The target is a bacterial EthD family reductase.

Target sequence: SGAEPTIVLNVLYNEPSDPDAFERYYAETHLPLVDKIAGISRAVLTKGLPGPDGSKPPFYRTAQIFFADAAQMAASMGSPEGAAA

Starting binder sequence: GLKIEIYMRTKDEKKLEEYLKKKLPDDFEFYVEIDGDVLRIIFSPKEGPGGKYILEINLPKDKELDEKDMEEFADAVIVVAKKLAKEEKKYFQ

Predicted starting complex, target first:
């Protein structure tokens, strides 16, 4: 029962093969395209930090993308902007 | 109560797994679970170390999932899977 968005897409990235290249792509290409995707209700993005002992985080980066429903998610992610992102 | 709810949701899990098997490309693996009113589809490329993707769906109270629901969930997974597969090939080993 609720009127809240019903879909959350969780993306859990492991460490990319070339983190510097991935970060340039993420900041300069990926996120600007995501900003243009219609139909995203909310997005929460993280970057993992090393533990106090220098250990690697469980995930390199995460994203939580919220949509009203599955049809909206398919439309948003299948749009030119979503497909390009 | 709780035992009955778990049994009914397990039935929905198996139905959705059948639909996903029909639609999801062979190069993906997936796992479906229902935790209370939350349905999760966990998926990733079989040959990719890029990570894990989890679609979480808040299910309406007292609604049985029908064929249209199953198709919509599967279509949403397929659209995202195609995008992530491209990203995987380019940036992950």
């Amino acid at each position: 029962s609720g009127a809240e968005p019903t879909i959350v897409l969780n993306v859990l990235y492991n460490e990319p093969s070339d983190p510097d290249a991935f970060e340039r792509y993420y900041a300069e290409t990926h996120l600007p395209l995501v900003d243009k995707i219609a139909g995203i209700s909310r997005a929460v993005l993280t970057k993992g930090l090393p533990g106090p002992d220098g250990s690697k985080p469980p995930f390199y980066r995460t994203a939580q993308i919220f949509f009203a429903d599955a049809a909206q998610m398919a439309a948003s992610m299948g749009s030119p902007e979503g497909a390009a992102a | 109560g709780l035992k009955i709810e778990i049994y009914m949701r397990t039935k929905d899990e198996k139905k959705l797994e059948e639909y996903l098997k029909k639609k999801l490309p062979d190069d993906f693996e997936f796992y479906v679970e229902i935790d209370g009113d939350v349905l999760r589809i966990i998926f990733s490329p079989k040959e990719g170390p890029g990570g894990k993707y989890i679609l979480e769906i808040n299910l309406p109270k007292d609604k049985e999932l029908d064929e249209k629901d199953m198709e919509e969930f599967a279509d949403a997974v397929i659209v995202v899977a195609k995008k992530l597969a491209k990203e995987e090939k380019k940036y992950f080993q």

All structures and binding outcomes described here are computed predictions, not experimental measurements.

## Variant 1

K83M, in binder helix 2, is predicted to lower affinity. Lysine rests against target M77 and A85, whereas methionine keeps only A85, and binder V80 also loses target M77. Thinner packing around that residue may explain the loss. The starting design remains the running best.

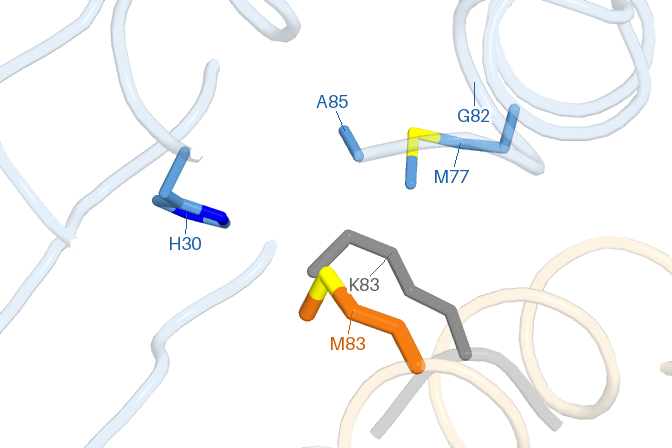
K83M beside target H30, M77, G82 and A85, with the old side chain gray, the new one orange and target residues blue. These views use one predicted model apiece and draw its polar contacts as dashes; the discussion ignores those that don't recur across predictions.

## Variant 2

K52L, in binder strand 3, stabilizes the modelled complex and is carried forward. Both residues form a backbone hydrogen bond with target L12 and lie against it. The contacts are unchanged, but a nonpolar side chain probably suits this leucine neighbor better than a charged one.

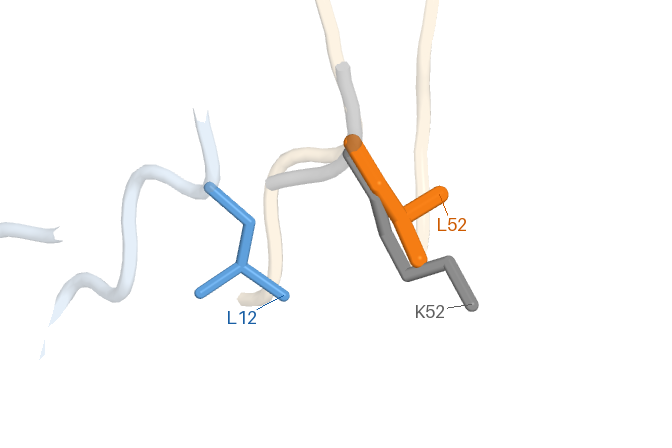
K52L beside target L12.

## Variant 3

With L52E+I54V in strand 3, the binder is predicted to bind far more loosely, and the pair is dropped. E52 keeps its backbone pairing with target L12 but no longer packs there. V54 still pairs with the backbone of target N10 but loses a hydrogen bond from its own backbone to that side chain. Placing a charge beside a leucine is plausibly costly, although neither replacement is tested alone.

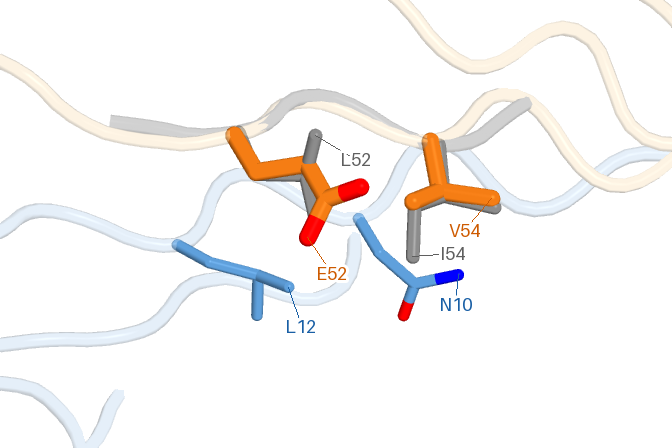
L52E+I54V beside target N10 and L12.

## Variant 4

The expected effect of G51L+E56R, both in strand 3, is little change in binding, so the running best stands. Leucine packs against target Y13, which glycine only grazes. Arginine keeps the backbone pairing with target V8 but lacks glutamate's hydrogen bond to target N10, and binder E87 loses its contacts with target Y13. Gains and losses may cancel.

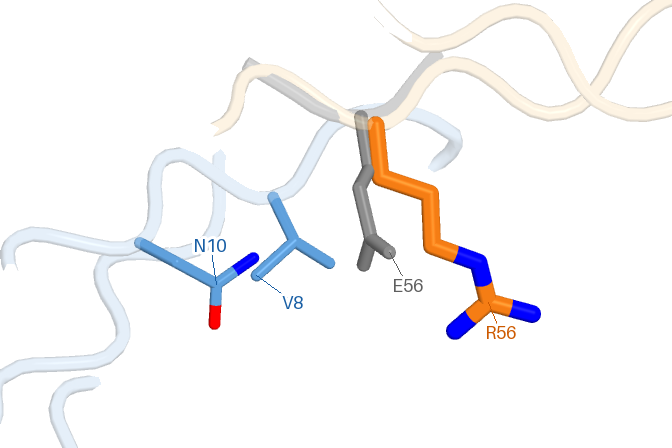
E56R beside target V8 and N10.

## Variant 5

I54A+Q93R registers as a predicted affinity loss and is not kept. Like valine, alanine at strand position 54 loses the bond from its backbone to the side chain of target N10, suggesting that isoleucine helps seat the strand. At the binder's C terminus, R93 trades packing against target S17 for a hydrogen bond made through its backbone. The two effects cannot be separated.

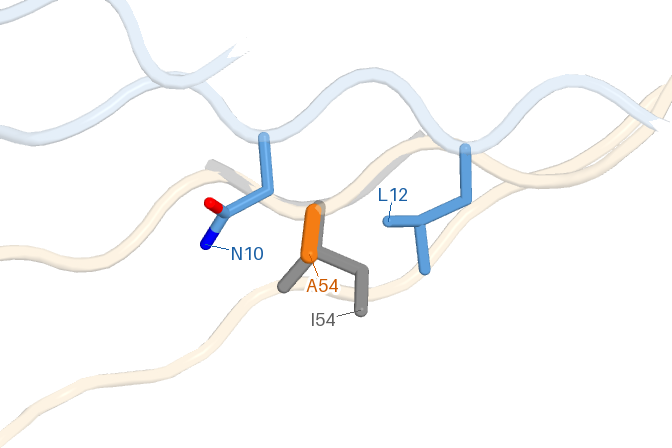
I54A beside target N10 and L12.

## Variant 6

G51V+I78L is computed to stabilize the complex, and both replacements join K52L in the running best. Valine supplies a side chain against target Y13, while further along the strand Y53 gains target L9 and I54 gains target L12. Position 78, in helix 2, has no persistent target contact before or after. The contacts point toward V51, but its contribution is not isolated. Binder E87 again loses target Y13, so that loss can be tolerated.

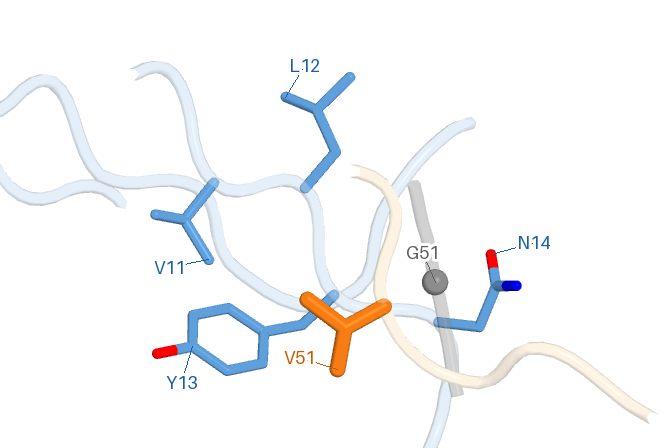
G51V beside target V11, L12, Y13 and N14.

## Variant 7

With E72T+V79L in helix 2, the binder is expected to bind about as before, and neither replacement is retained. Threonine settles against target A70, which glutamate only brushes. Leucine keeps valine's contact with target M77 and extends to target A74 and G78. The added contacts do not translate into a clear predicted benefit.

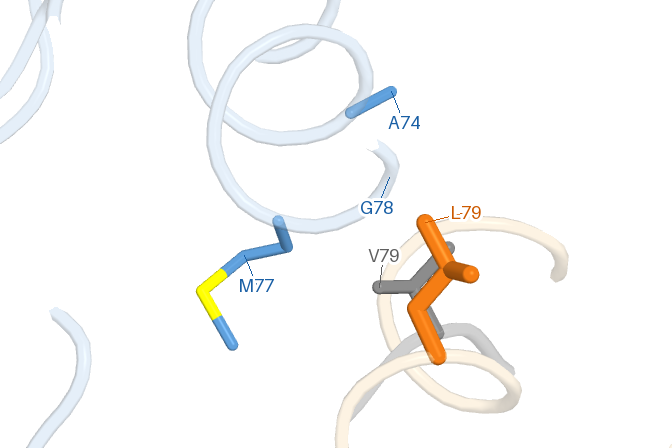
V79L beside target A74, M77 and G78.

## Variant 8

The predicted effect of F92V, at the end of helix 2, is weaker binding, so F92 stays. Its ring lies among target Y13, N14, E15, P16 and F22, while valine holds none of them steadily. Neighboring binder Y91 also loses its hydrogen bonds to target S17. Valine appears too short to fill this site.

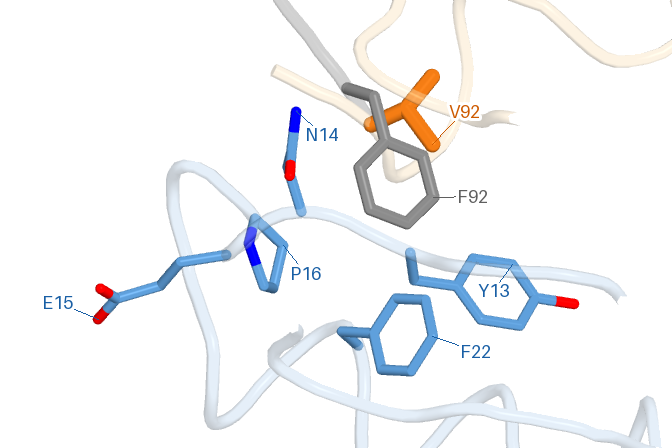
F92V beside target Y13, N14, E15, P16 and F22.

## Variant 9

Y53E+I57Y, in strand 3, is predicted to reduce affinity and is set aside. Glutamate still touches target L9 and V11, and Y57 adds target T6 to the existing contact with target I7. The contacts alone do not explain the result. A carboxylate against nonpolar residues may be unfavorable, as may the bulkier ring at position 57.

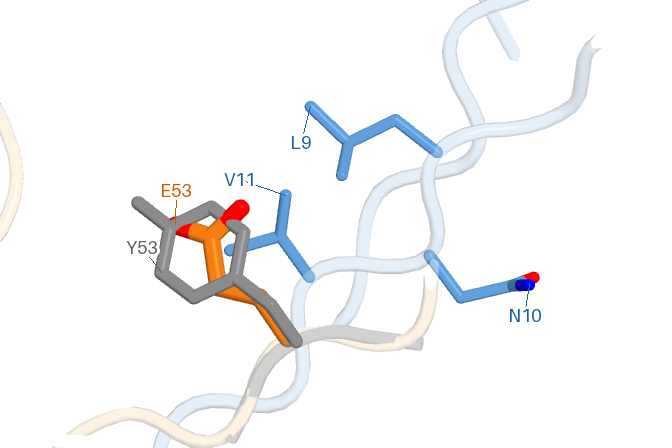
Y53E beside target L9, N10 and V11.

## Variant 10

E56P+K86S greatly destabilizes the modelled complex and is discarded. Proline touches target V8 but loses both the backbone pairing with it and the hydrogen bond to target N10. Binder N58 also comes unpaired from target T6. In helix 2, K86 only skims target A83, and serine makes no lasting contact. Because proline has no amide hydrogen to donate, disrupted strand pairing is the likelier cause.

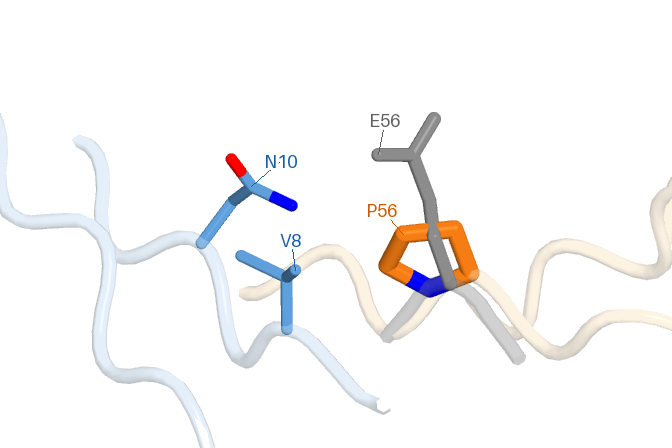
E56P beside target V8 and N10.

## Variant 11

With Y53F, the binder is predicted to hold the target much as before, and the running best keeps tyrosine. Either ring lies against target L9 and V11, suggesting that the hydroxyl matters little. Binder E72 gains contacts with target A70 and A71 without evident benefit.

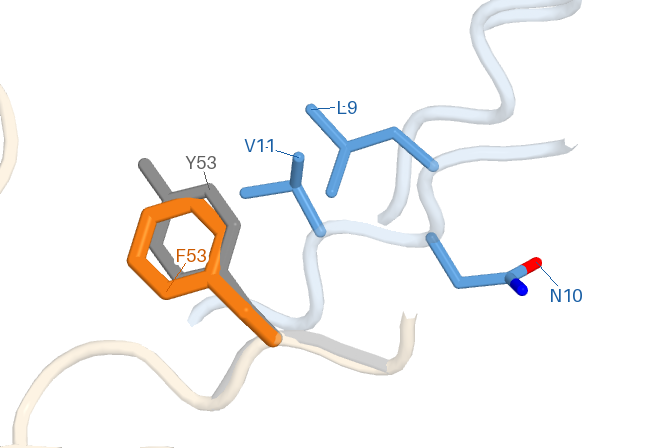
Y53F beside target L9, N10 and V11.

## Variant 12

The computed effect of L55D+F92Y is much weaker binding, and the pair is not kept. In the running best, strand residue L55 contacts target L9 and M73, and F92 occupies the site between target Y13 and F22. The variant cannot be placed reliably on the target, so its contacts are unknown. Burying aspartate among nonpolar side chains is a plausible cause, but the added hydroxyl at position 92 may contribute.

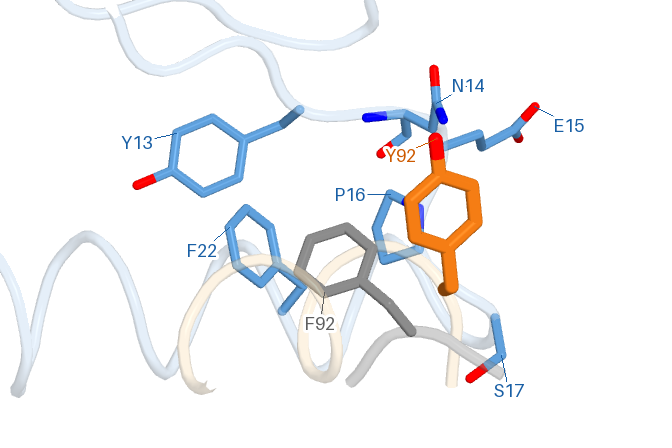
F92Y, with the variant overlaid on the earlier design's pose, beside target Y13, N14, E15, P16, S17 and F22.

## Variant 13

P49D+K90R registers as a predicted affinity gain, and both replacements are carried forward. Loop residue 49 bonds through its backbone to target N14 either way. In helix 2, K90 has no regular partner, whereas arginine packs against target Y25 and hydrogen-bonds to it. Elsewhere on this helix, E72 gains target A70 and A71, A76 moves from target M73 to A70, and Y91 loses its bonds to target S17. Arginine's flat guanidinium group suits a tyrosine and may account for the gain, though D49 could share in it.

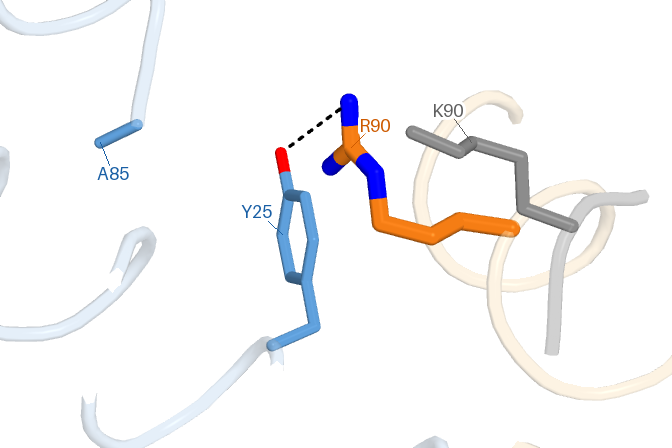
K90R beside target Y25 and A85.

## Variant 14

Y91R, in helix 2, is predicted to destabilize the complex severely, so Y91 stays. Tyrosine nestles among target Y13, F22 and Y25, while arginine finds no stable contact. The changes spread along the helix, with V80 losing target L9 and M73, and K83 its bond to target G82. The aromatic cluster probably helps anchor the whole helix.

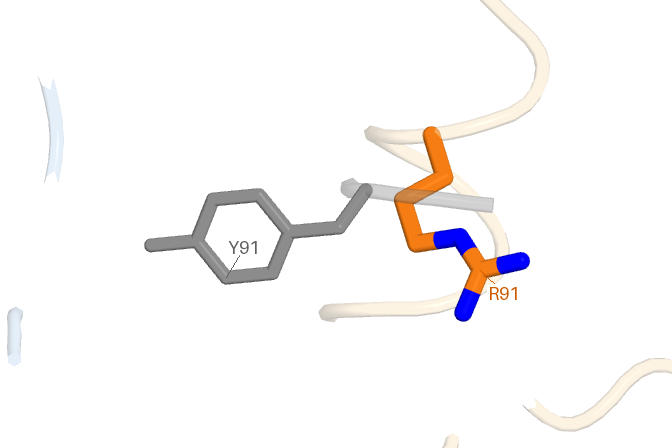
Y91R, with the old binder overlaid on the new pose and no target residue near enough to draw.

## Variant 15

With E87Q in helix 2, the binder is expected to bind more loosely, and the running best is unchanged. Glutamate here touches and hydrogen-bonds to target Y13. Glutamine bonds instead to target Y25, H30 and the backbone of A85, while binder Y53 loses target L9. Since variant 6 tolerates losing the bond to target Y13, the missing charge or the wider rearrangement may matter more than that bond.

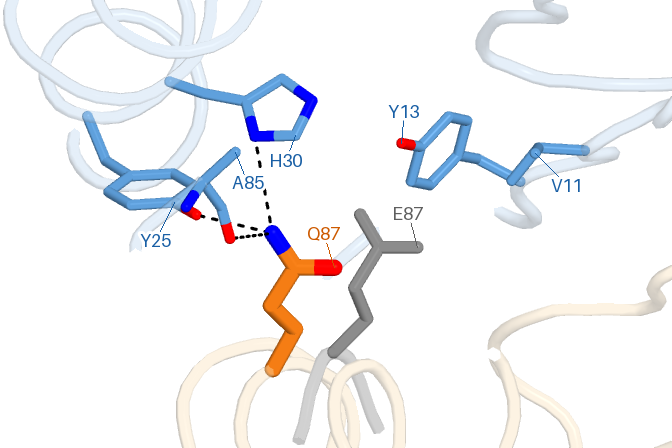
E87Q beside target V11, Y13, Y25, H30 and A85.

## Variant 16

The modelled effect of Y53A is weaker binding, and it is not adopted. Tyrosine covers target L9 and V11, whereas alanine scarcely reaches target L9 and N10. Binder E56 also loses its hydrogen bond to target N10. Together with the tolerated phenylalanine and the disfavored variant containing glutamate, this suggests that position 53 needs a large, mostly nonpolar side chain.

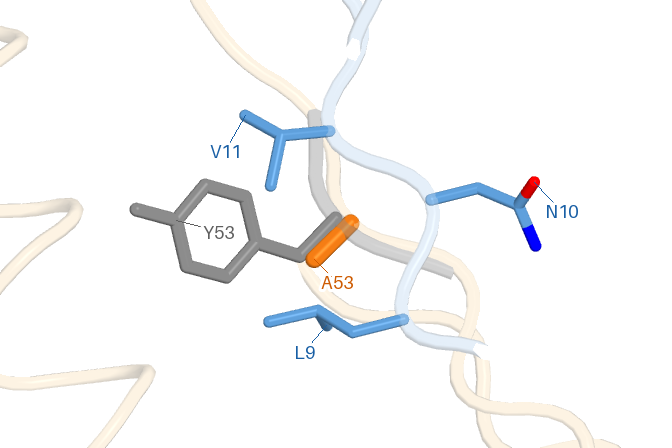
Y53A beside target L9, N10 and V11.

## Final design

The overall best is variant 13, which carries P49D+G51V+K52L+I78L+K90R. It is predicted to bind far better than the starting design, and its interface is modelled with confidence.

Final binder sequence: GLKIEIYMRTKDEKKLEEYLKKKLPDDFEFYVEIDGDVLRIIFSPKEGDGVLYILEINLPKDKELDEKDMEEFADAVLVVAKKLAKEEKRYFQ

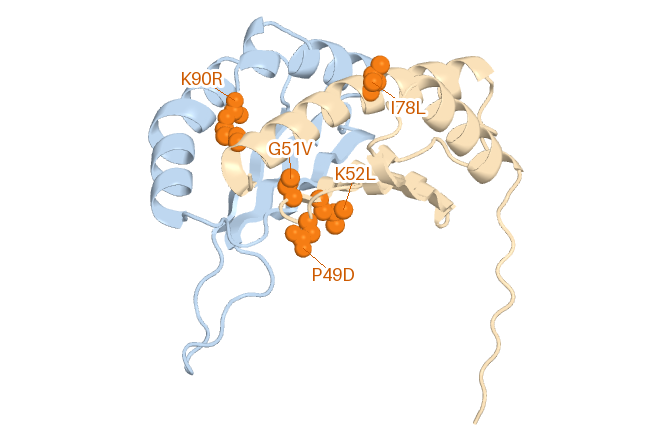
The final complex, with the target pale blue, the binder pale orange and side chains that differ from the start as orange spheres.

## What the target favors

The predictions favor a binder whose residues 50 to 58 pair, backbone to backbone, with target T6 to N14. Along this strand they favor nonpolar side chains: V51 against target Y13, L52 and I54 against target L12, tyrosine or phenylalanine at 53 against target L9 and V11, and L55 against target I7, L9 and M73. Binder E56 adds a hydrogen bond to target N10.

Helix 2 carries the rest of the interface. Its V79, V80 and K83 cover target M77, and the predictions prefer lysine to methionine at 83 and glutamate to glutamine at 87. They also favor aromatic rings at 91 and 92, packed around target Y13, and the design in which R90 reaches target Y25.

The predictions disfavor removing the rings at 53, 91 or 92. On the less direct evidence of paired replacements, they also disfavor proline within the strand, acidic residues at 52, 53 or 55, and smaller side chains at 54.